An aspartate on a loop of MJ0448, an uncharacterized protein from Methanocaldococcus jannaschii, sat against the CDR2 loop of a designed nanobody. Around it, the site offered tyrosines, isoleucines and a mixture of charges.

Target sequence: MIKILVDNTAYKKFFAQHGFSALIEINNKRILFDAGQNSITLRENLRLFNEKEGFDYIVLSHGHYDHCDGLKYVIENDLINGKVIAHKDAFLDKYAGNRYIGIDEEIKEYLLKKADLEIIEEPYKIDKDIIVSGYVPREYEYEMEEFQCIKDGKRVKDEVNDDMFLIAKGILITGCSHSGIINVVEYGKKLSEIKGVLGGFHLVGVSDNYLNRIVDYFKSQDFWIMPMHCTGFKALTKLSQLNNFVYGHVGKIIGI

Starting nanobody: QVQLVESGGGMVQPGGSLRLSCAASGFEFDSYRMSWVRRAPGKGPEWVSIIPWSGGYYSYADSVEGRFTISRDNAKNTLYLQMNSLKPEDTALYYCARDENWAESGFDYWGQGTQVTVSS

Modelled complex:
């Protein structure tokens, strides 16, 4: 079972916020994929789902505040029962222009110093049905927003090498797809059969030519898509016309 | 209900200093990123600075870096902006804002502002 906990759109009583989070419950494991932007939205949406238990795994899709800073709630309430899985670059100081967009200092310090942190670069199996991608190879041309980070005391371009996804029983879950959504899906196909793709496709601000290529790509696929969060309104208007489109929001429950 | 009340503006000569305060109420202040934004006469809003919820990181627009310092006191639900080496071009109405995604959607809440006037 997959529950959408944080997204820019919410259904009825749930709370919307810029960010992403999903709860995956399968094989007696509770996995939190991202935590949204703040403690309040995550806390309240968990309460509305009547979700009270801690998490056996936490997976960080990448090191941006709108995916990680909801961990404030999780940490303060002792809800981490096992491992936190991330790429090492998730912990870099990250910027969009001059604006800091990385993980809050207190969360970063806790994860690096206190958590059972599993740093990965290669595919990581949680069990037979659950795979975390690790680094996503950039084999297909894509458009990416210009980000920056601090490496070795220097401000450099951030390729977001920490961009990762999770597959649970053929459902691919992505945070923002900063490695390019075609790269995410094609790498996912090498790791598992794909039945559906949900999360942020990061198509806000892309060129019309690139967006049309993405629409054509998904038009030919046998799996459903649920684009959310950073996908963008223009992209959603085009993708929603596809026969395999599913409307995503906080409060959505996906059976697996 | 969310409230943000700015104070500490006034008239100052070039090279002077001011400290702005923003009193926050009606929400869990220590869970939000906060920003200062300014609006000069006849111009649109300009982002000035941002501080994440713990106060450990912060950043500034190029136009104010090295002269302005953002800070917060989560125990007092208060945001601050220390403004040093003020220039005439810093003359503006200064707002504190609850920052979610400045680049795409702007602010979800902001105050009525406090006026800063830098004139010789």
């Amino acid at each position: 079972m997959i529950k959408i906990l944080v997204d820019n759109t919410a259904y009825k009583k749930f709370f919307a916020q810029h960010g992403f989070s999903a709860l995956i419950e399968i094989n007696n494991k509770r996995i939190l994929f991202d935590a949204g932007q703040n403690s309040i939205t995550l806390r309240e949406n968990l309460r509305l789902f009547n979700e009270k238990e801690g998490f056996d795994y936490i997976v960080l899709s990448h090191g941006h505040y709108d995916h990680c800073d909801g961990l404030k709630y999780v940490i303060e309430n002792d809800l981490i029962n096992g491992k936190v899985i991330a790429h090492k670059d998730a912990f870099l100081d990250k910027y969009a222009g001059n604006r800091y967009i990385g993980i809050d200092e207190e969360i970063k310090e806790y994860l690096l110093k206190k958590a059972d942190l599993e740093i990965i670069e290669e595919p990581y199996k949680i069990d037979k049905d659950i795979i975390v991608s690790g680094y996503v190879p950039r084999e297909y041309e894509y458009e990416m927003e210009e980000f920056q980070c601090i490496k070795d005391g220097k401000r450099v371009k951030d390729e977001v090498n920490d961009d990762m996804f999770l597959i649970a029983k053929g459902i691919l879950i992505t945070g923002c797809s900063h490695s390019g959504i075609i790269n995410v899906v094609e790498y996912g196909k090498k790791l598992s059969e794909i039945k559906g793709v949900l999360g942020g496709f990061h198509l806000v601000g892309v060129s019309d030519n690139y967006l049309n290529r993405i629409v054509d790509y998904f038009k030919s696929q046998d799996f459903w898509i649920m684009p959310m969060h950073c996908t963008g309104f223009k992209a959603l208007t085009k993708l929603s016309q596809l026969n395999n489109f599913v409307y995503g929001h906080v409060g959505k429950i996906i059976g697996i | 209900q969310v409230q943000l009340v700015e104070s500490g503006g006034g008239m100052v000569q070039p090279g002077g200093s001011l400290r702005l305060s923003c009193a926050a109420s009606g929400f869990e202040f220590d869970s939000y990123r906060m920003s200062w934004v300014r609006r000069a006469p006849g111009k649109g809003p300009e982002w000035v600075s941002i501080i994440p919820w713990s106060g450990g990181y912060y950043s500034y627009a190029d136009s104010v870096e090295g002269r302005f310092t953002i800070s917060r006191d989560n125990a007092k639900n208060t945001l601050y902006l220390q403004m040093n080496s003020l220039k005439p071009e810093d003359t503006a109405l200064y707002y504190c804002a609850r920052d979610e995604n400045w680049a795409e959607s702007g602010f979800d809440y902001w105050g009525q502002g406090t006026q800063v006037t830098v004139s010789s």

All structures were computed, and every effect on binding was a prediction drawn from them rather than a measurement. Residues were numbered sequentially along each chain, not by an antibody scheme. Each candidate was built on the current lead, initially the starting nanobody, and compared with it.

## Candidate 1: Pro52Ser

For the Pro52Ser variant, the predicted affinity improved. Pro52, in CDR2, had only grazed target Tyr100 and Asp104, the loop aspartate. Serine formed a hydrogen bond to Asp104, as did the backbone of neighboring binder Trp53, while binder Ser59 gained contact with target Tyr95. A small hydrogen bond donor probably suited the carboxylate better than proline, which cannot donate. This candidate became the current lead.

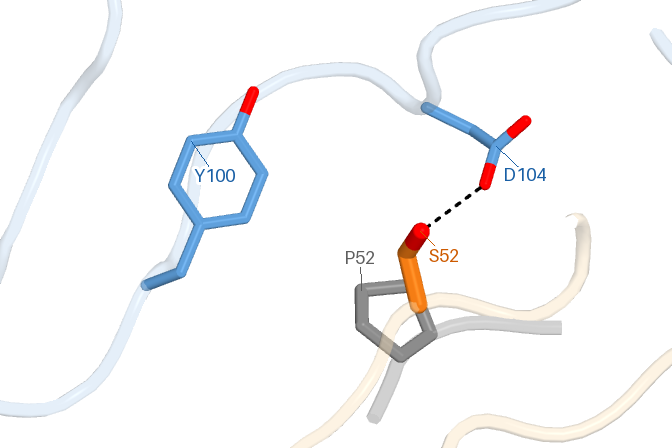
Pro52Ser beside target Tyr100 and Asp104, with the old side chain in gray, the new one in orange and target residues in blue. Throughout, dashed lines are the polar contacts of just the one model drawn; the text counts only contacts that most of the models share.

## Candidate 2: Trp53Tyr

With Trp53Tyr, predicted binding weakened sharply. The CDR2 tryptophan had rested against target Asp69, Lys72, Asp104, Glu106 and Ile107, whereas the variant could not be placed reliably. Tyrosine's smaller ring may have been unable to span that surface. Trp53 was kept.

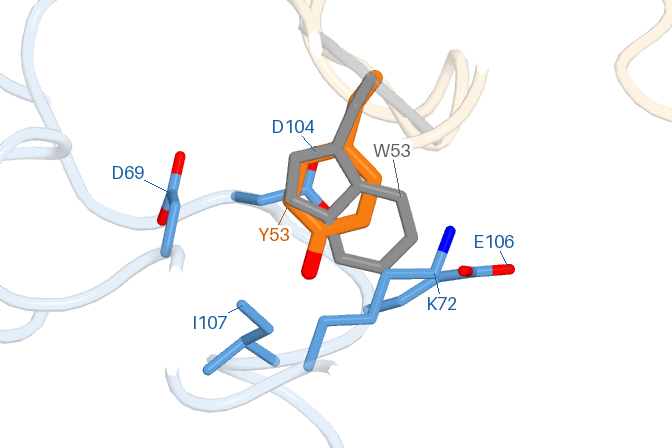
Trp53Tyr with target Asp69, Lys72, Asp104, Glu106 and Ile107.

## Candidate 3: Trp53His and Tyr57Asn

The binder bearing Trp53His and Tyr57Asn was predicted to fall far short of the current lead. Tyr57, also in CDR2, had hydrogen-bonded to target Asp93 and Lys108 and lain against Tyr100, Asp104 and Glu105. No dependable model emerged, and the pair was dropped. Given the preceding candidate, losing the tryptophan might have been enough, so the effect of Asn57 remained unknown.

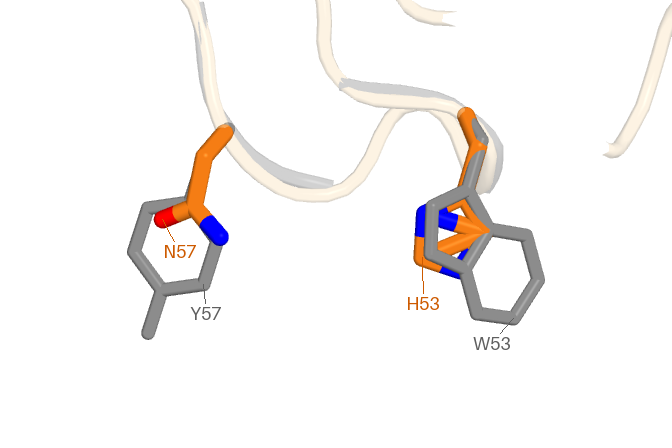
Trp53His and Tyr57Asn, with the old binder overlaid on the new pose and no target residue near enough to draw.

## Candidate 4: Ser31Trp

Ser31Trp made predicted binding much weaker. In CDR1, Ser31 had hydrogen-bonded to target Ser39 and touched Ile40. The substitution removed that hydroxyl and may have crowded the helix bearing these residues, although the variant's placement was too uncertain to tell. It was not retained.

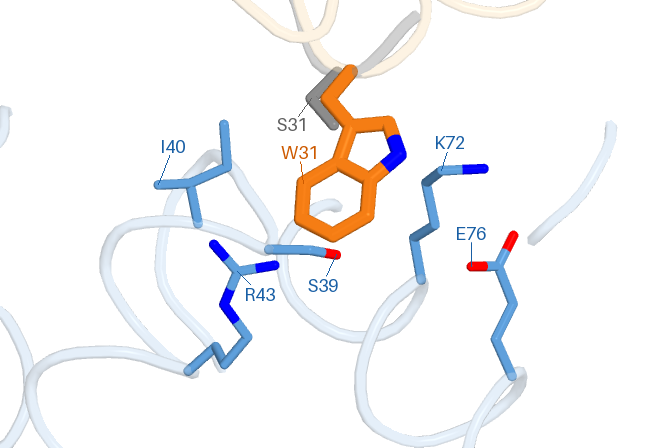
Ser31Trp with target Ser39, Ile40, Arg43, Lys72 and Glu76.

## Candidate 5: Ser31Asp and Asn101Ser

The binder bearing Ser31Asp and Asn101Ser was predicted to engage the target slightly more tightly than the current lead did. Asp31 touched target Asn38 and Ser39, hydrogen-bonded to the Ile40 backbone and formed a salt bridge with Lys72. In CDR3, Ser101 lay against target His18, as asparagine had.

Elsewhere, binder Trp102 gained contact with target Phe147, but binder Tyr32 left target Ile40, and Trp53 lost its backbone bond to target Asp104. These trades may explain the small margin. Both substitutions were carried forward, their separate contributions unresolved.

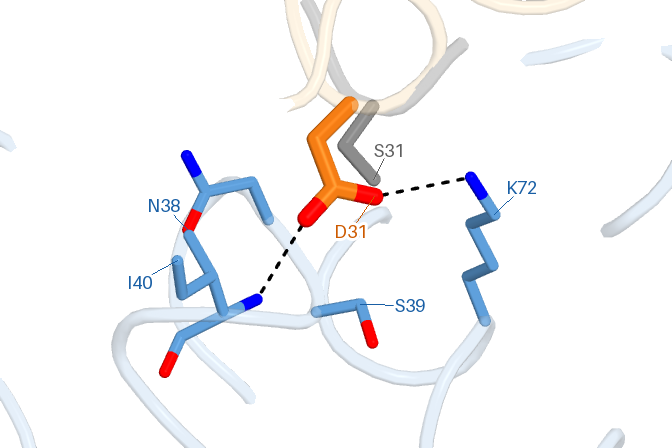
Ser31Asp with target Asn38, Ser39, Ile40 and Lys72.

## Candidate 6: Ser52Leu and Glu104Val

When Ser52Leu and Glu104Val were assessed, the modeled binder greatly underperformed the current lead. Binder Glu104, in CDR3, had merely brushed target Val204, while Ser52 had made a hydrogen bond to target Asp104 that leucine's side chain could not supply. That loss seemed the likelier cause, but there was no trustworthy structure to confirm it. Neither substitution was kept.

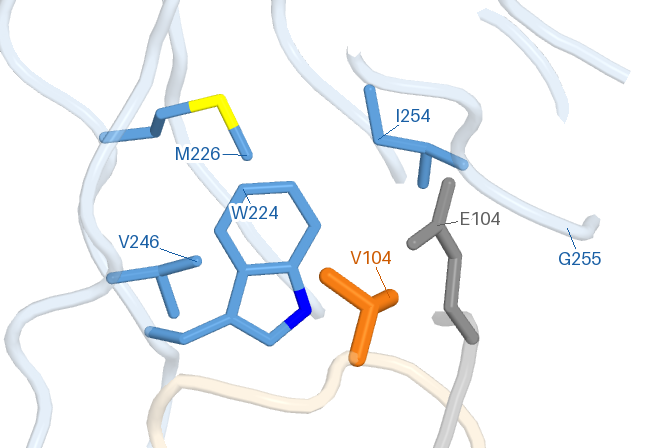
Glu104Val, with the old binder overlaid on the new pose, near target Trp224, Met226, Val246, Ile254 and Gly255.

## Candidate 7: Ser59Asp and Ser101Asn

For the variant with Ser59Asp and Ser101Asn, the predicted affinity declined steeply. Ser59, in CDR2, had touched target Tyr95 and hydrogen-bonded to the backbone of Asn98 and Tyr100. The new contacts could not be established. Because Asn101 had been accommodated earlier, suspicion fell on Asp59, whose carboxylate could not donate a hydrogen bond as serine could. Both serines stayed.

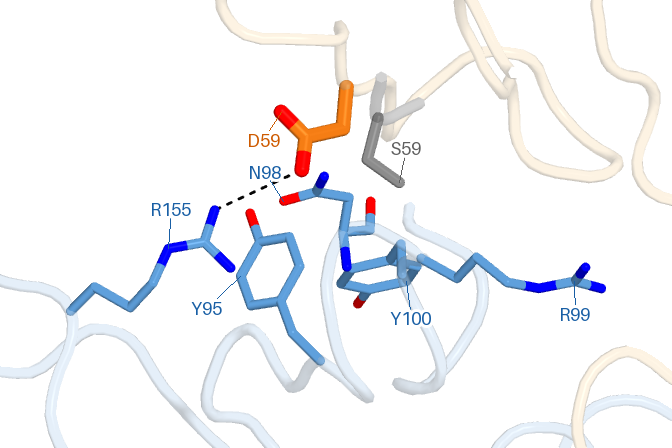
Ser59Asp with target Tyr95, Asn98, Arg99, Tyr100 and Arg155.

## Candidate 8: Ser52Phe and Ser101Asn

With Ser52Phe and Ser101Asn, computed binding weakened greatly, and no convincing arrangement of the complex was found. Like leucine, phenylalanine put nonpolar bulk where a hydroxyl had met target Asp104. This again suggested a preference for a small polar residue at binder position 52, though neither replacement was tested alone. The current lead stood.

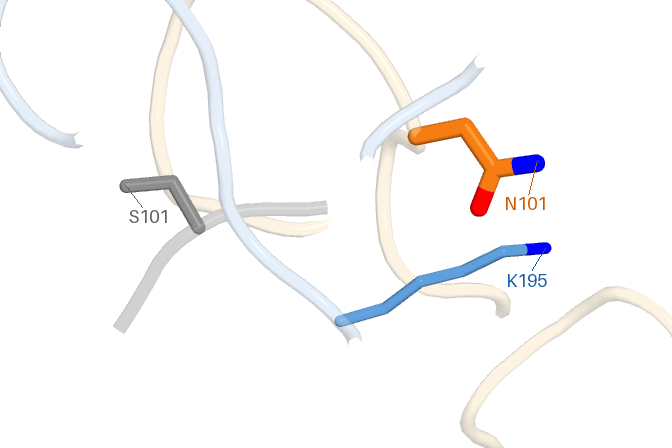
Ser101Asn, with the old binder overlaid on the new pose, near target Lys195.

## Candidate 9: Ile50Trp and Ser54Gly

The binder bearing Ile50Trp and Ser54Gly, both in CDR2, was predicted to underperform the current lead by a wide margin. Ile50 had scarcely reached target Tyr100, while Ser54 had touched target Glu106 and bonded to Asp104 through both backbone and side chain. Crowding by tryptophan or loss of the hydroxyl could each have been responsible, and the uncertain model did not distinguish them. The pair was discarded.

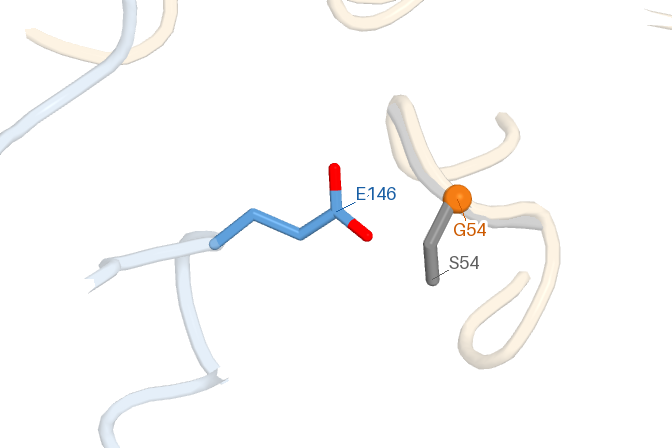
Ser54Gly, with the old binder overlaid on the new pose, near target Glu146.

## Candidate 10: Arg33Gln and Ser101Asn

Together, Arg33Gln and Ser101Asn made predicted binding far weaker. Arg33, in CDR1, had leaned on target Tyr65 and hydrogen-bonded to the Tyr100 backbone. The shorter glutamine may have failed to reach both, but the variant's position was doubtful and Asn101 could also have contributed. Neither was adopted.

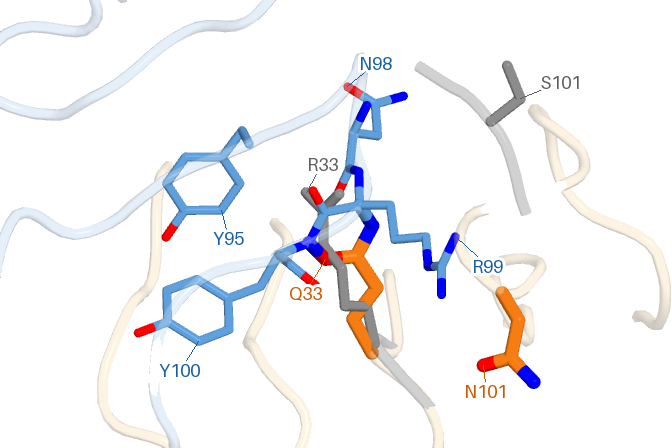
Arg33Gln and Ser101Asn, with the old binder overlaid on the new pose, and target Tyr95, Asn98, Arg99 and Tyr100.

## Candidate 11: Ile50Val and Tyr57Ser

The binder bearing Ile50Val and Tyr57Ser was predicted to engage the target far more tightly than the current lead did. Val50 remained marginal, skimming target Arg99 and Tyr100. Ser57 gave up tyrosine's hydrogen bonds to target Asp93 and Lys108, kept contact with Tyr100 and bonded to the Glu105 backbone.

Packing also increased elsewhere, as binder Tyr32, Ser52 and Ser59 settled against target Ile40, Asp104 and Tyr100, respectively. Smaller side chains may have let CDR2 seat more closely, outweighing the lost bonds. Neither substitution could be credited alone, and both entered the current lead.

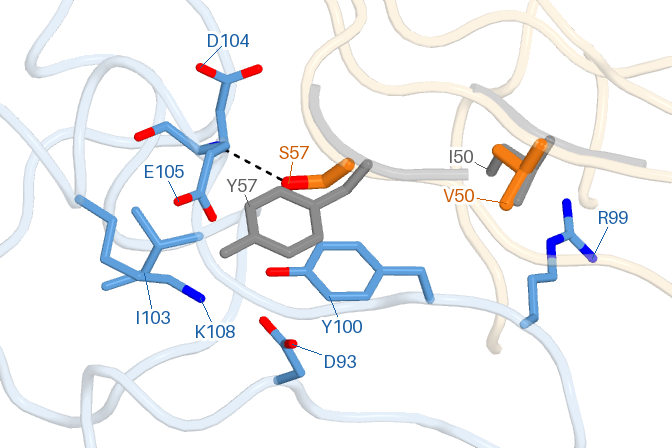
Ile50Val and Tyr57Ser with target Asp93, Arg99, Tyr100, Asp104, Glu105 and Lys108.

## Candidate 12: Glu28Tyr and Asp31Phe

When Glu28Tyr and Asp31Phe were assessed, the modeled binder underperformed the current lead. Both CDR1 rings kept contact with target Ile40, and Phe31 also touched Ser39 and Lys72. However, the salt bridges from Glu28 to target Arg43 and from Asp31 to target Lys72 vanished, along with Asp31's hydrogen bonds to the target backbone.

Binder Asp30 also lost its backbone bond to target Lys72, Tyr32 its contact with target Ile40, and Asp99 its salt bridge with target Arg99. Aromatic packing apparently could not replace charge pairing here, so both acids stayed.

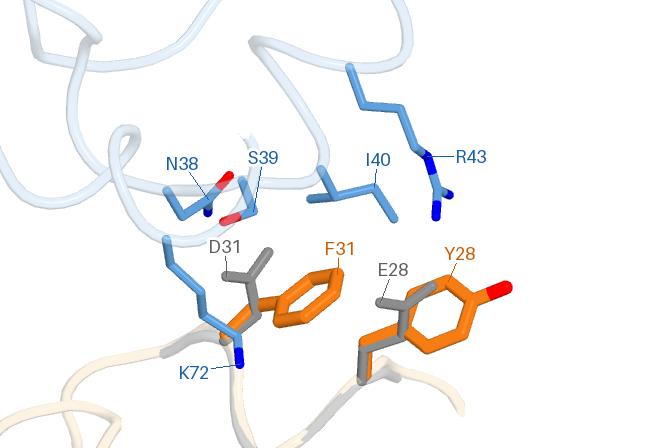
Glu28Tyr and Asp31Phe with target Asn38, Ser39, Ile40, Arg43 and Lys72.

## Candidate 13: Asp31Gln

For the Asp31Gln variant, the predicted affinity declined. Glutamine hydrogen-bonded to target Ser39 and touched Ile40 and Lys72 but, being neutral, formed no salt bridge. Binder Asp30 lost its own salt bridge and backbone bond to Lys72, and framework Tyr60 lost its backbone bond to target Asn98. This single substitution suggested that polarity alone was no match for a short, negative side chain. Asp31 was retained.

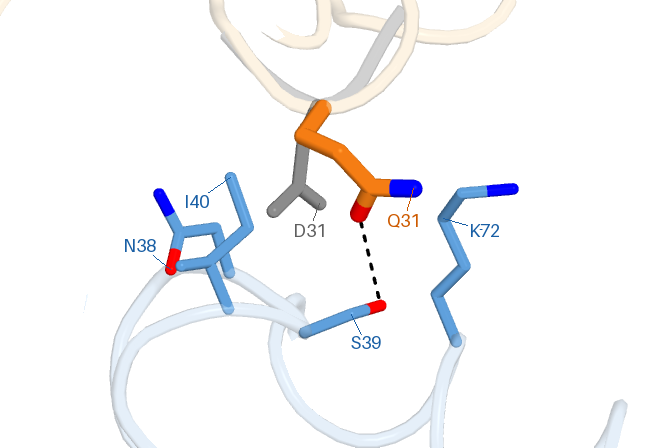
Asp31Gln with target Asn38, Ser39, Ile40 and Lys72.

## Candidate 14: Asp30Glu

With Asp30Glu, predicted binding weakened slightly. This CDR1 position kept its backbone bond to target Lys72 but lost the salt bridge. Binder Glu28 also disengaged from target Ile40 and Arg43, and Asp31 from target Asn38. Since the charge was unchanged, the extra methylene probably disturbed the loop's fit. Asp30 remained.

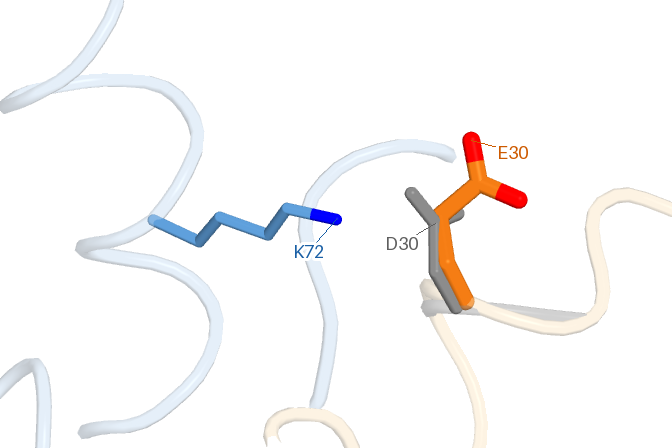
Asp30Glu with target Lys72.

## The resulting design

Candidate 11 was the best overall, carrying Ser31Asp, Ile50Val, Pro52Ser, Tyr57Ser and Asn101Ser. Its interface was modeled with confidence, and its predicted binding far surpassed that of the starting nanobody.

Final sequence: QVQLVESGGGMVQPGGSLRLSCAASGFEFDDYRMSWVRRAPGKGPEWVSVISWSGGSYSYADSVEGRFTISRDNAKNTLYLQMNSLKPEDTALYYCARDESWAESGFDYWGQGTQVTVSS

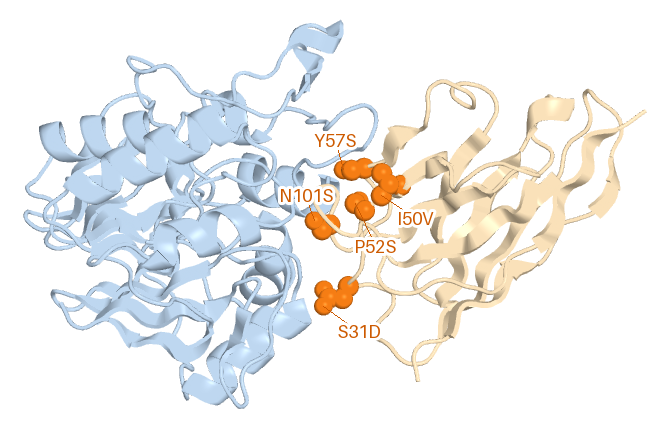
The whole final complex, with the target in pale blue, the binder in pale orange and side chains that differ from the start as orange spheres.

The predictions favored an acidic stretch in CDR1, with binder Glu28 facing target Arg43 and aspartates at 30 and 31 facing target Lys72. In CDR2, they favored a broad tryptophan at 53 among small hydrogen bonding residues: serines at 52 and 54 for target Asp104, and at 57 and 59 for the target backbone. Binder Arg33 spanned target Tyr65 and Tyr100, while Trp102, never varied, provided broad packing from CDR3.

The clearest things to avoid were a smaller ring at 53 and tryptophan or glutamine at 31, with a milder penalty for a longer acid at 30. Paired substitutions argued more tentatively against bulk at 50 or 52, aromatic rings in place of the CDR1 acids, glycine at 54, aspartate at 59 and glutamine at 33.